# Designing a minibinder against a HARE-type helix-turn-helix protein

The target is an HTH HARE-type domain-containing protein from the Parcubacteria group, possibly just one domain of it. The site is a helical surface bordered by loops and strands. The binder has 64 residues and three helices.

Target sequence: MNKQAEGLVNQIKGLIDELAQMTDSSSKKVNSKGASTVEKTKGAIGGLNILLKEGFFDTPQDLSSVLKKLQEIGRYYPRPSVAMNLLNLTKKRILTRIKNKTTKGWQYVIHK

Starting binder: SFNVDVDAVPWDLDGDTIDSVTRFAYEQEGAELIDAVFEEVEDDEERMKRAFANMYIAWKEAQQ

Backbone model:
């Protein structure tokens, strides 16, 4: 019984409904054309590629450690961007995921 | 449960697209709310994919 997890679960249920309704009712609140991201940079994947080349993933790393390492090299990315890119790398068999039973979170390590 | 079709998302998205979808969601809902959702679901692949699918569909529709 984790009270932080309980609060987050309630928030997530509301957010998921809000996202679904946003899709249906169209998001016109923010300059509906200017809301899209215009910068075409190598986002979080660029930073993750740097970490891959440095051998950072030769040992298991959780999401928080990945974010911290990116910040240490001057790369600041949204958490969901890093998380989804890590998942994508796992799907491409560049990384693999290991469940840490102690922290209950995933760790990412180079795929053999 | 949600009416989101996870299969409508091409799960071979490149990293630039993932970043664009995420930044759009930040603009629409706020970074704190979006981060809290992902902190809760990132340990459950199916739920994380659903959260992202919602964001992706909203982003695709906004491109019109």
């Amino acid at each position: 019984m984790n009270k932080q997890a309980e609060g987050l679960v309630n928030q997530i249920k509301g957010l998921i409904d809000e996202l679904a309704q946003m899709t249906d009712s169209s998001s016109k609140k923010v300059n509906s054309k200017g809301a899209s991201t215009v910068e075409k940079t190598k986002g979080a994947i660029g930073g993750l590629n740097i970490l891959l080349k440095e051998g950072f993933f030769d040992t298991p790393q959780d999401l928080s450690s990945v974010l911290k390492k990116l910040q240490e090299i001057g790369r600041y990315y949204p958490r969901p961007s890093v998380a989804m890119n890590l998942l994508n790398l796992t799907k491409k068999r560049i990384l693999t995921r290991i469940k840490n039973k102690t922290t209950k979170g995933w760790q990412y390590v180079i795929h053999k | 449960s949600f009416n989101v079709d996870v299969d409508a998302v091409p799960w071979d998205l490149d990293g630039d697209t993932i970043d664009s979808v995420t930044r759009f969601a930040y603009e629409q809902e706020g970074a704190e709310l979006i981060d809290a959702v992902f902190e809760e679901v990132e340990d459950d692949e199916e739920r994380m994919k659903r959260a992202f699918a919602n964001m992706y569909i909203a982003w695709k529709e906004a491109q019109q």

All structures and binding effects here are inferred by computation, not observed. Each mutant is built from the best design so far and compared with it. Mutations, always in the binder, come in groups, so their individual effects remain uncertain.

## Helix 2 and its neighbours

Problem: What happens when the starting design receives L13Y, Y26K and F38M?

Solution: The mutant is far inferior by the score, with no reliable predicted placement. Originally, the binder's Leu13 backbone hydrogen-bonds to target Asn88, Tyr26 rests on target Pro78 and Pro80, and Phe38 covers target Pro80 and Met84. Aromatic rings stack well against prolines, so removing two may be costly.

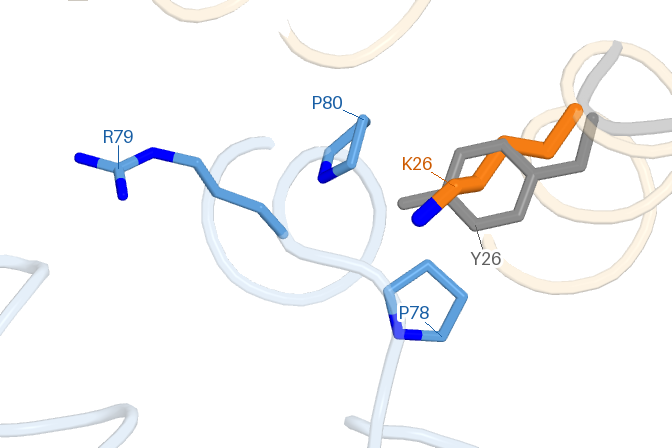
Y26K, overlaid on the earlier pose near Pro78, Arg79 and Pro80, with the old side chain gray, the new orange and target residues blue. In every panel, a dashed line is a polar contact in that particular model; a bond that most other predictions lack is treated as absent in the text.

Problem: How does a mutant carrying D16L, E39L and E42Y fare?

Solution: It too is far inferior, and its position is uncertain. The mutations remove Asp16's hydrogen bond to the target's Gly43 backbone and two acids beside target Arg79, where Glu39 packs and Glu42 forms a salt bridge. Uncharged replacements cannot supply that pairing.

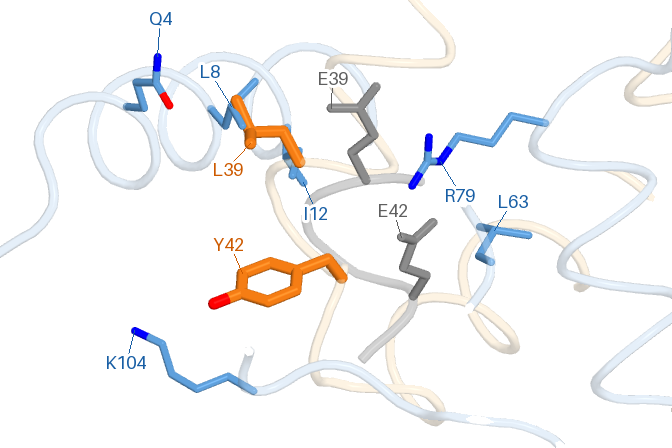
E42Y and E39L, overlaid on the earlier pose, with target Leu63 and Arg79.

Problem: What do F38W and E39R do in helix 2?

Solution: The score rates this mutant superior, making it the best design so far. Trp38 keeps the contacts with target Pro80 and Met84 and adds Ala83, suggesting that a larger ring fills this nonpolar patch better. Arg39 lies against target Arg79 despite their like charges. As the binder shifts, Glu42 reaches target Leu63, while Asp16 loses its hydrogen bond and Glu45 its salt bridge to target Lys91.

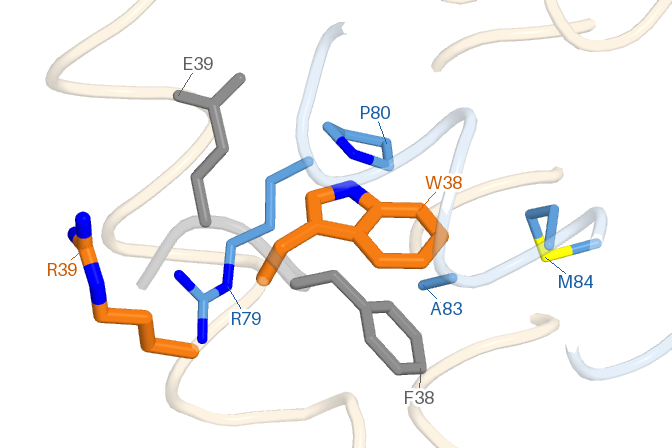
F38W and E39R beside target Arg79, Pro80, Ala83 and Met84.

Problem: What follows from D35G in helix 2 with K49I in helix 3?

Solution: The result is far inferior by the score. Ile49 trades a like-charge approach to target Lys91 for packing on target Leu87, which looks helpful. However, Gly35 loses aspartate's faint contact with target Arg79 and Pro80, and glycine's flexibility may weaken the helix.

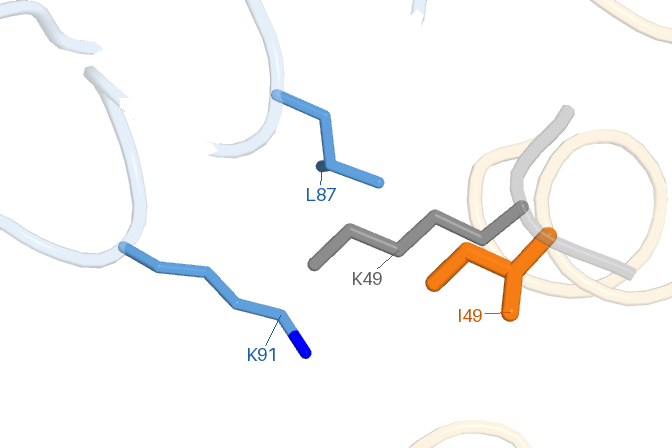
K49I with target Leu87 and Lys91, the old binder overlaid on the new pose.

## Helix 1 and the loop facing target Trp106

Problem: How does T22A in helix 1 combine with D43N in the loop after helix 2?

Solution: This mutant is far superior by the score and becomes the best design so far. Ala22 gives up threonine's hydrogen bond to target Ser81 but still fits against Pro78, Pro80 and Ser81. Small and helix-favoring, it may let helix 1 settle closer; the binder's Arg23 now reaches target Pro78. Asn43, like aspartate, touches target Gly105 and bonds to the Trp106 backbone, but its own backbone bonds to Lys99 and Trp106 disappear. The loop contacts reveal no obvious gain.

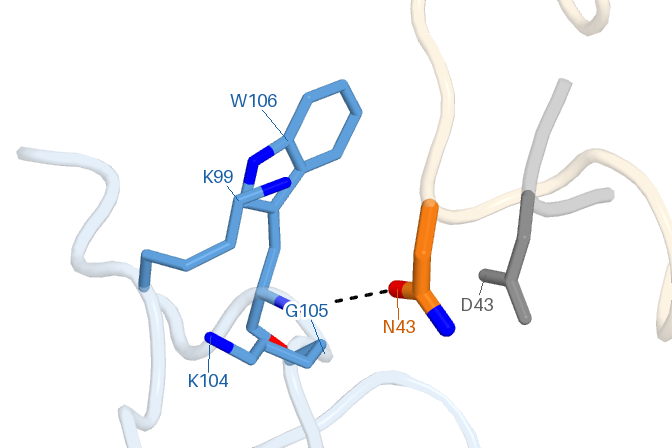
D43N beside target Lys99, Lys104, Gly105 and Trp106.

Problem: What is the effect of D19S with F52E?

Solution: The score marks the pair as far inferior. Asp19 touches target Gly43 and hydrogen-bonds to Ser81, whereas the shorter serine only grazes them. Glu52 still meets target Met84, but a charge is probably a poor partner for that nonpolar side chain. The binder's Trp11 also leaves Met84, and Asn43 loses its bond to target Trp106.

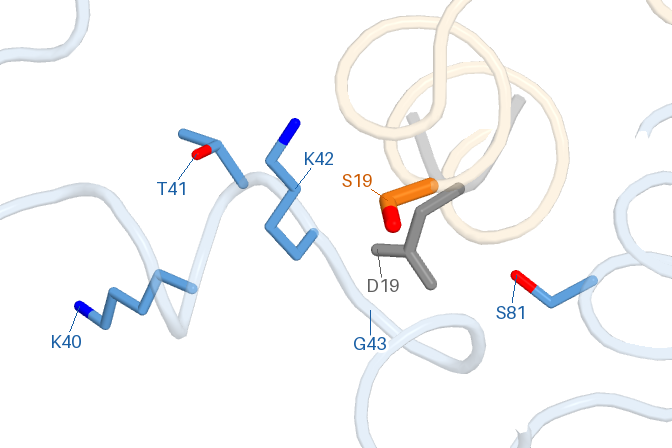
D19S with target Lys42, Gly43 and Ser81, the old binder overlaid on the new pose.

Problem: Where do D19T, Y26L and R39Y lead?

Solution: They give a far inferior mutant that cannot be placed with confidence. Threonine may lack Asp19's reach to target Ser81. Leucine has neither Tyr26's ring for the target prolines nor its hydroxyl, which by now bonds to the target's Arg79 backbone. Arg39's contact with Arg79 is also disturbed.

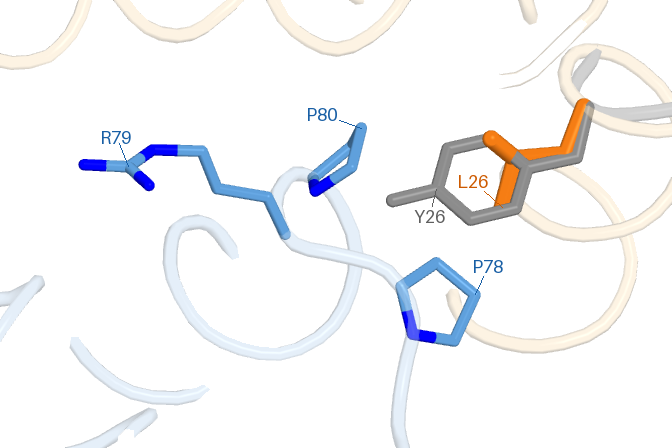
Y26L, overlaid on the earlier pose, with target Pro78, Arg79 and Pro80.

Problem: How do G15L and Y26F, both in helix 1, perform?

Solution: By the score, the mutant is inferior. The binder's new Leu15 packs against target Ile45, which glycine only brushes, but Ile18 slips off target Ser81. Phe26 retains both proline contacts and loses the bond to the target's Arg79 backbone, hinting that tyrosine's hydroxyl matters.

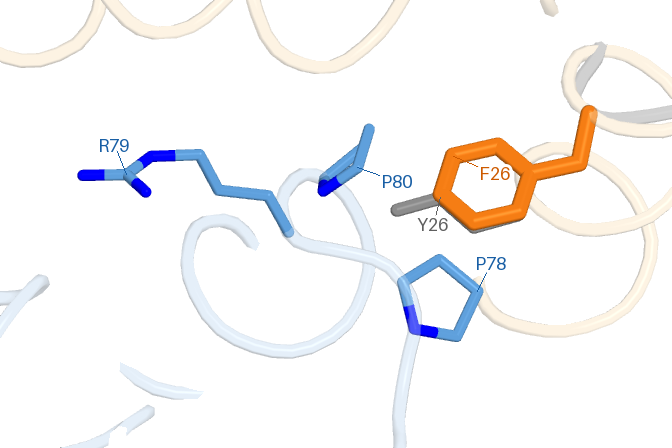
Y26F with target Pro78, Arg79 and Pro80, the old binder overlaid on the new pose.

Problem: What comes of R23L, E27R and E32K?

Solution: The trio proves superior by the score and is carried forward as the best design so far. Leu23 takes over arginine's contact with target Pro78, a plausible nonpolar match. Positions 27 and 32 have no lasting target contact before or after, though they may act by making the acidic binder less negative. In the shifted pose, Asp19 gains hydrogen bonds to target Asn85 and the Ala44 backbone.

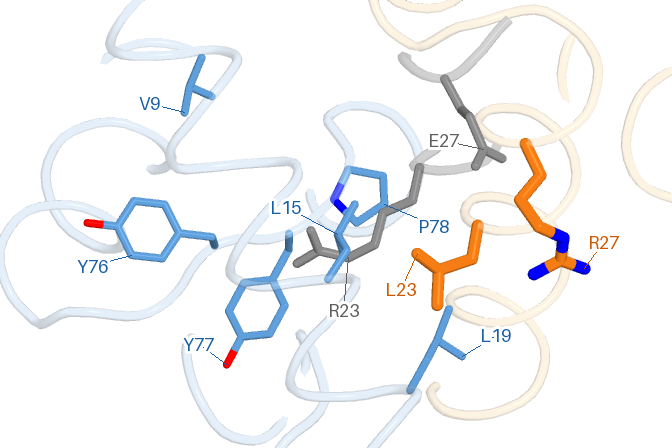
R23L and E27R with target Tyr76, Tyr77 and Pro78.

## Around target Arg79

Problem: What happens with L23P and E42K?

Solution: This mutant comes out far inferior. Pro23 still touches target Pro78, but proline lacks the backbone NH a helix needs and may distort it. Lys42 forfeits the salt bridge to target Arg79 and most of the contact with Leu63. The binder's Met48 also leaves target Met84.

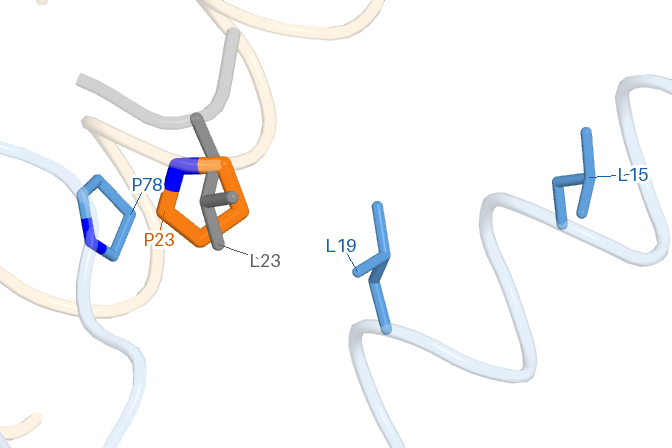
L23P with target Leu15, Leu19 and Pro78.

Problem: How does the combination W38F, R39A and N43D compare?

Solution: It is far inferior by the score. Phe38 meets the same target residues as tryptophan, probably covering less of them, and Ala39 scarcely reaches target Arg79. The binder's Tyr26 loses target Pro80. Asp43 restores the backbone bonds to target Lys99 and Trp106, so extra hydrogen bonds do not guarantee a better design.

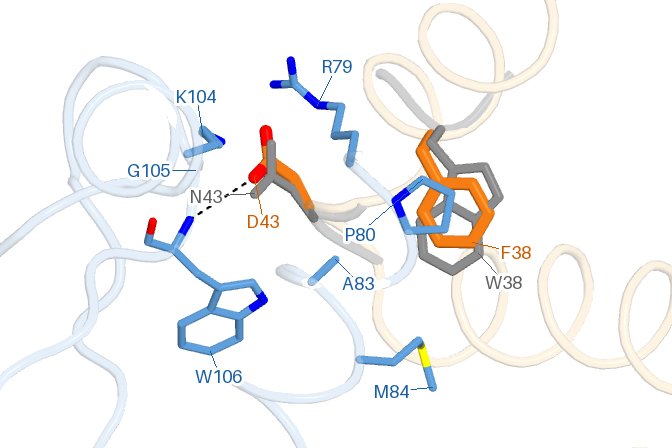
W38F and N43D with target Pro80, Ala83, Met84 and Trp106.

Problem: What do D35L and R39Y do to helix 2?

Solution: They leave the mutant far inferior, without a dependable pose. In the best design so far, Asp35 and Arg39 both lie against target Arg79. That exposed, charged residue may favor charged neighbours over leucine and tyrosine.

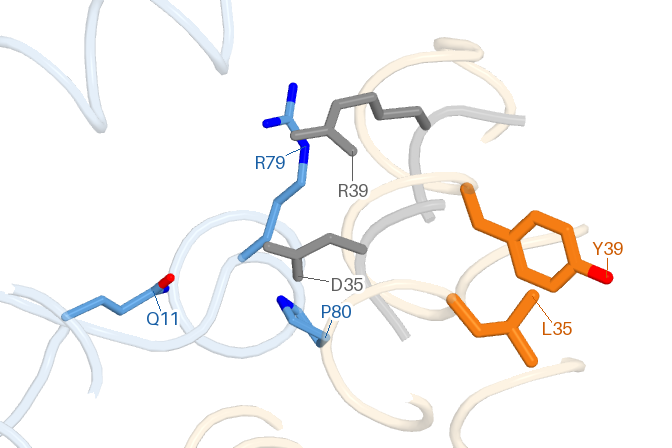
D35L and R39Y, overlaid on the earlier pose, with target Arg79 and Pro80.

Problem: What results from I34K, D35S and N43D?

Solution: The score again finds the mutant far inferior. Lys34 abandons isoleucine's nonpolar contact with target Pro80, and Ser35, shorter and uncharged, only skims target Arg79. Asp43 regains its backbone bonds to the target, and Trp38 reaches Arg79, but these evidently do not compensate.

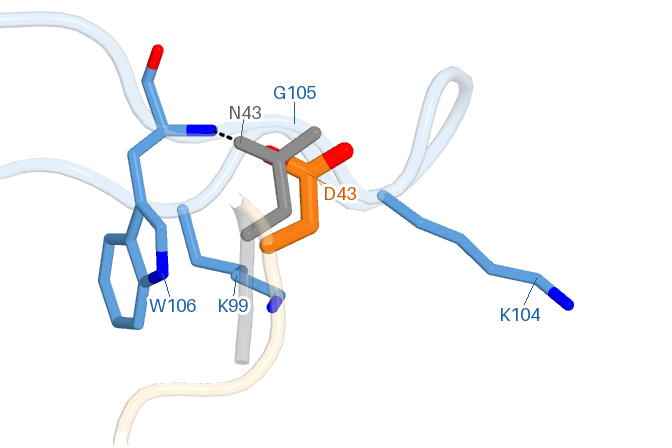
N43D beside target Lys99, Lys104, Gly105 and Trp106.

## The aromatic positions and helix 3

Problem: How does the design respond to Y26W with I34F?

Solution: The mutant is far inferior by the score. Trp26 keeps target Pro78 but loses Pro80 and the bond to the Arg79 backbone. Phe34 also loses Pro80, and the binder's Asp35 parts from Arg79. The larger side chains may not fit around the prolines.

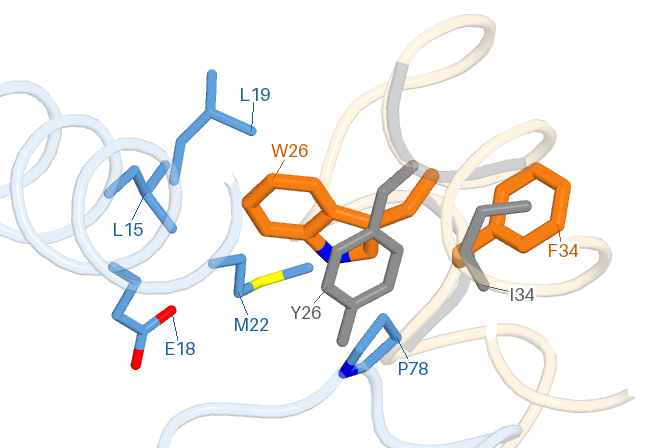
Y26W and I34F with target Leu15, Leu19 and Pro78, the old binder overlaid on the new pose.

Problem: What is the outcome of N43D, D44E and F52W?

Solution: Together they are far inferior. Asp43 stays on target Gly105 but bonds to Trp106 through its backbone instead of its side chain, and Glu44 loses a marginal contact with Trp106. Trp52 still touches target Met84, yet the binder's Met48 no longer does, possibly through crowding. Asp19 loses its bond to target Asn85.

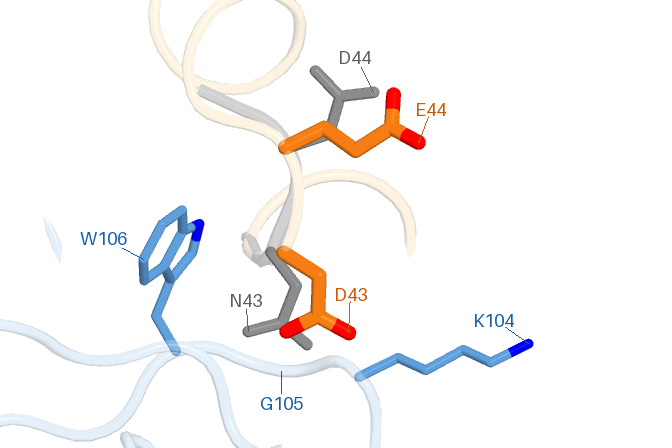
N43D and D44E beside target Lys104, Gly105 and Trp106.

Problem: How do D44N and E45V fare at the start of helix 3?

Solution: The score judges this mutant far inferior, and no convincing complex emerges. Asp44 only grazes target Trp106, whereas Glu45 lies against it and forms a salt bridge with target Arg97. Valine cannot make that bridge, and losing both acids may also destabilize the helix's first turn.

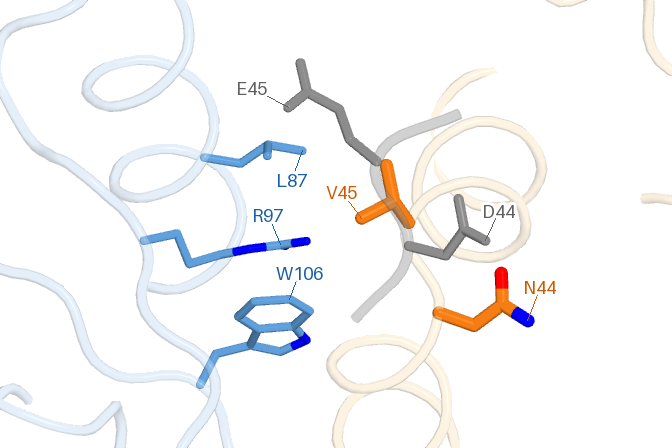
E45V and D44N with target Leu87, Arg97 and Trp106.

Problem: What do Y26F, E45D and F52I produce?

Solution: The mutant is far inferior by the score. Phe26 loses target Pro80 and the bond to the Arg79 backbone. Asp45 preserves glutamate's contacts and Ile52 still meets target Met84, but the binder's Trp11 and Trp38 both leave Met84. The substitutions may be shifting the binder off this central patch.

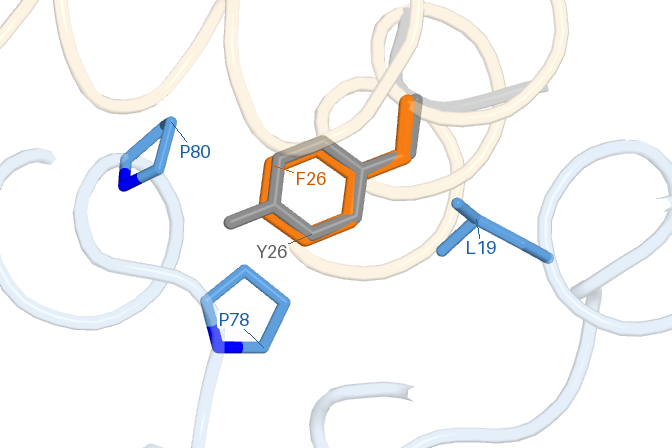
Y26F with target Leu19, Pro78 and Pro80, the old binder overlaid on the new pose.

## The whole interface

The best design overall carries T22A, R23L, E27R, E32K, F38W, E39R and D43N. It is far superior to the start by the score, and its interface is predicted with confidence.

Final binder: SFNVDVDAVPWDLDGDTIDSVALFAYRQEGAKLIDAVWREVENDEERMKRAFANMYIAWKEAQQ

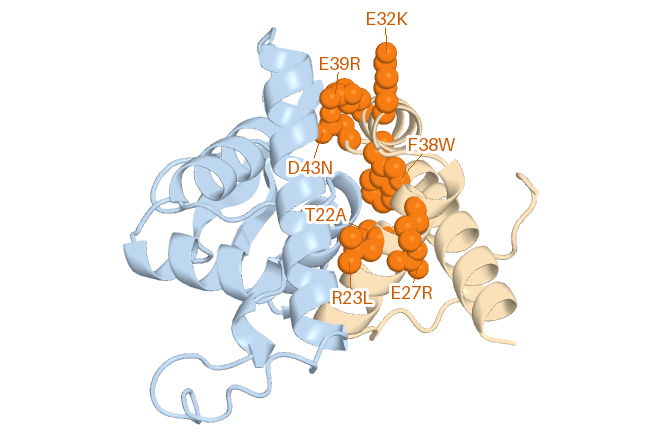
The final complex, with the target pale blue, the binder pale orange and the changed side chains as orange spheres.

The predictions favor nonpolar cover over target Pro78, Pro80, Ala83, Met84 and Leu87. The binder supplies it with Trp38, Phe52, Met48 and Trp11 around Met84, and with small Ala22, aliphatic Leu23 and Ile34, and Tyr26 at the prolines. Tyrosine offers both a ring and a hydroxyl for the target's Arg79 backbone.

Around this patch, the predictions favor polar partners: binder Asp19 for target Ser81, Asn85 and the Ala44 backbone, Asp35 and Glu42 beside target Arg79, Glu45 for target Arg97, and Asn43 at target Trp106. Binder Arg39 belongs to the favored combination despite its charge.

They argue against glycine at 35 or proline at 23 within the binder's helices, charges at 34 or 52, extra bulk at 26, 34 or 52, and removing the acids at 19, 35, 42 or 45. Since no mutation is tested alone, these preferences remain inferences from combinations.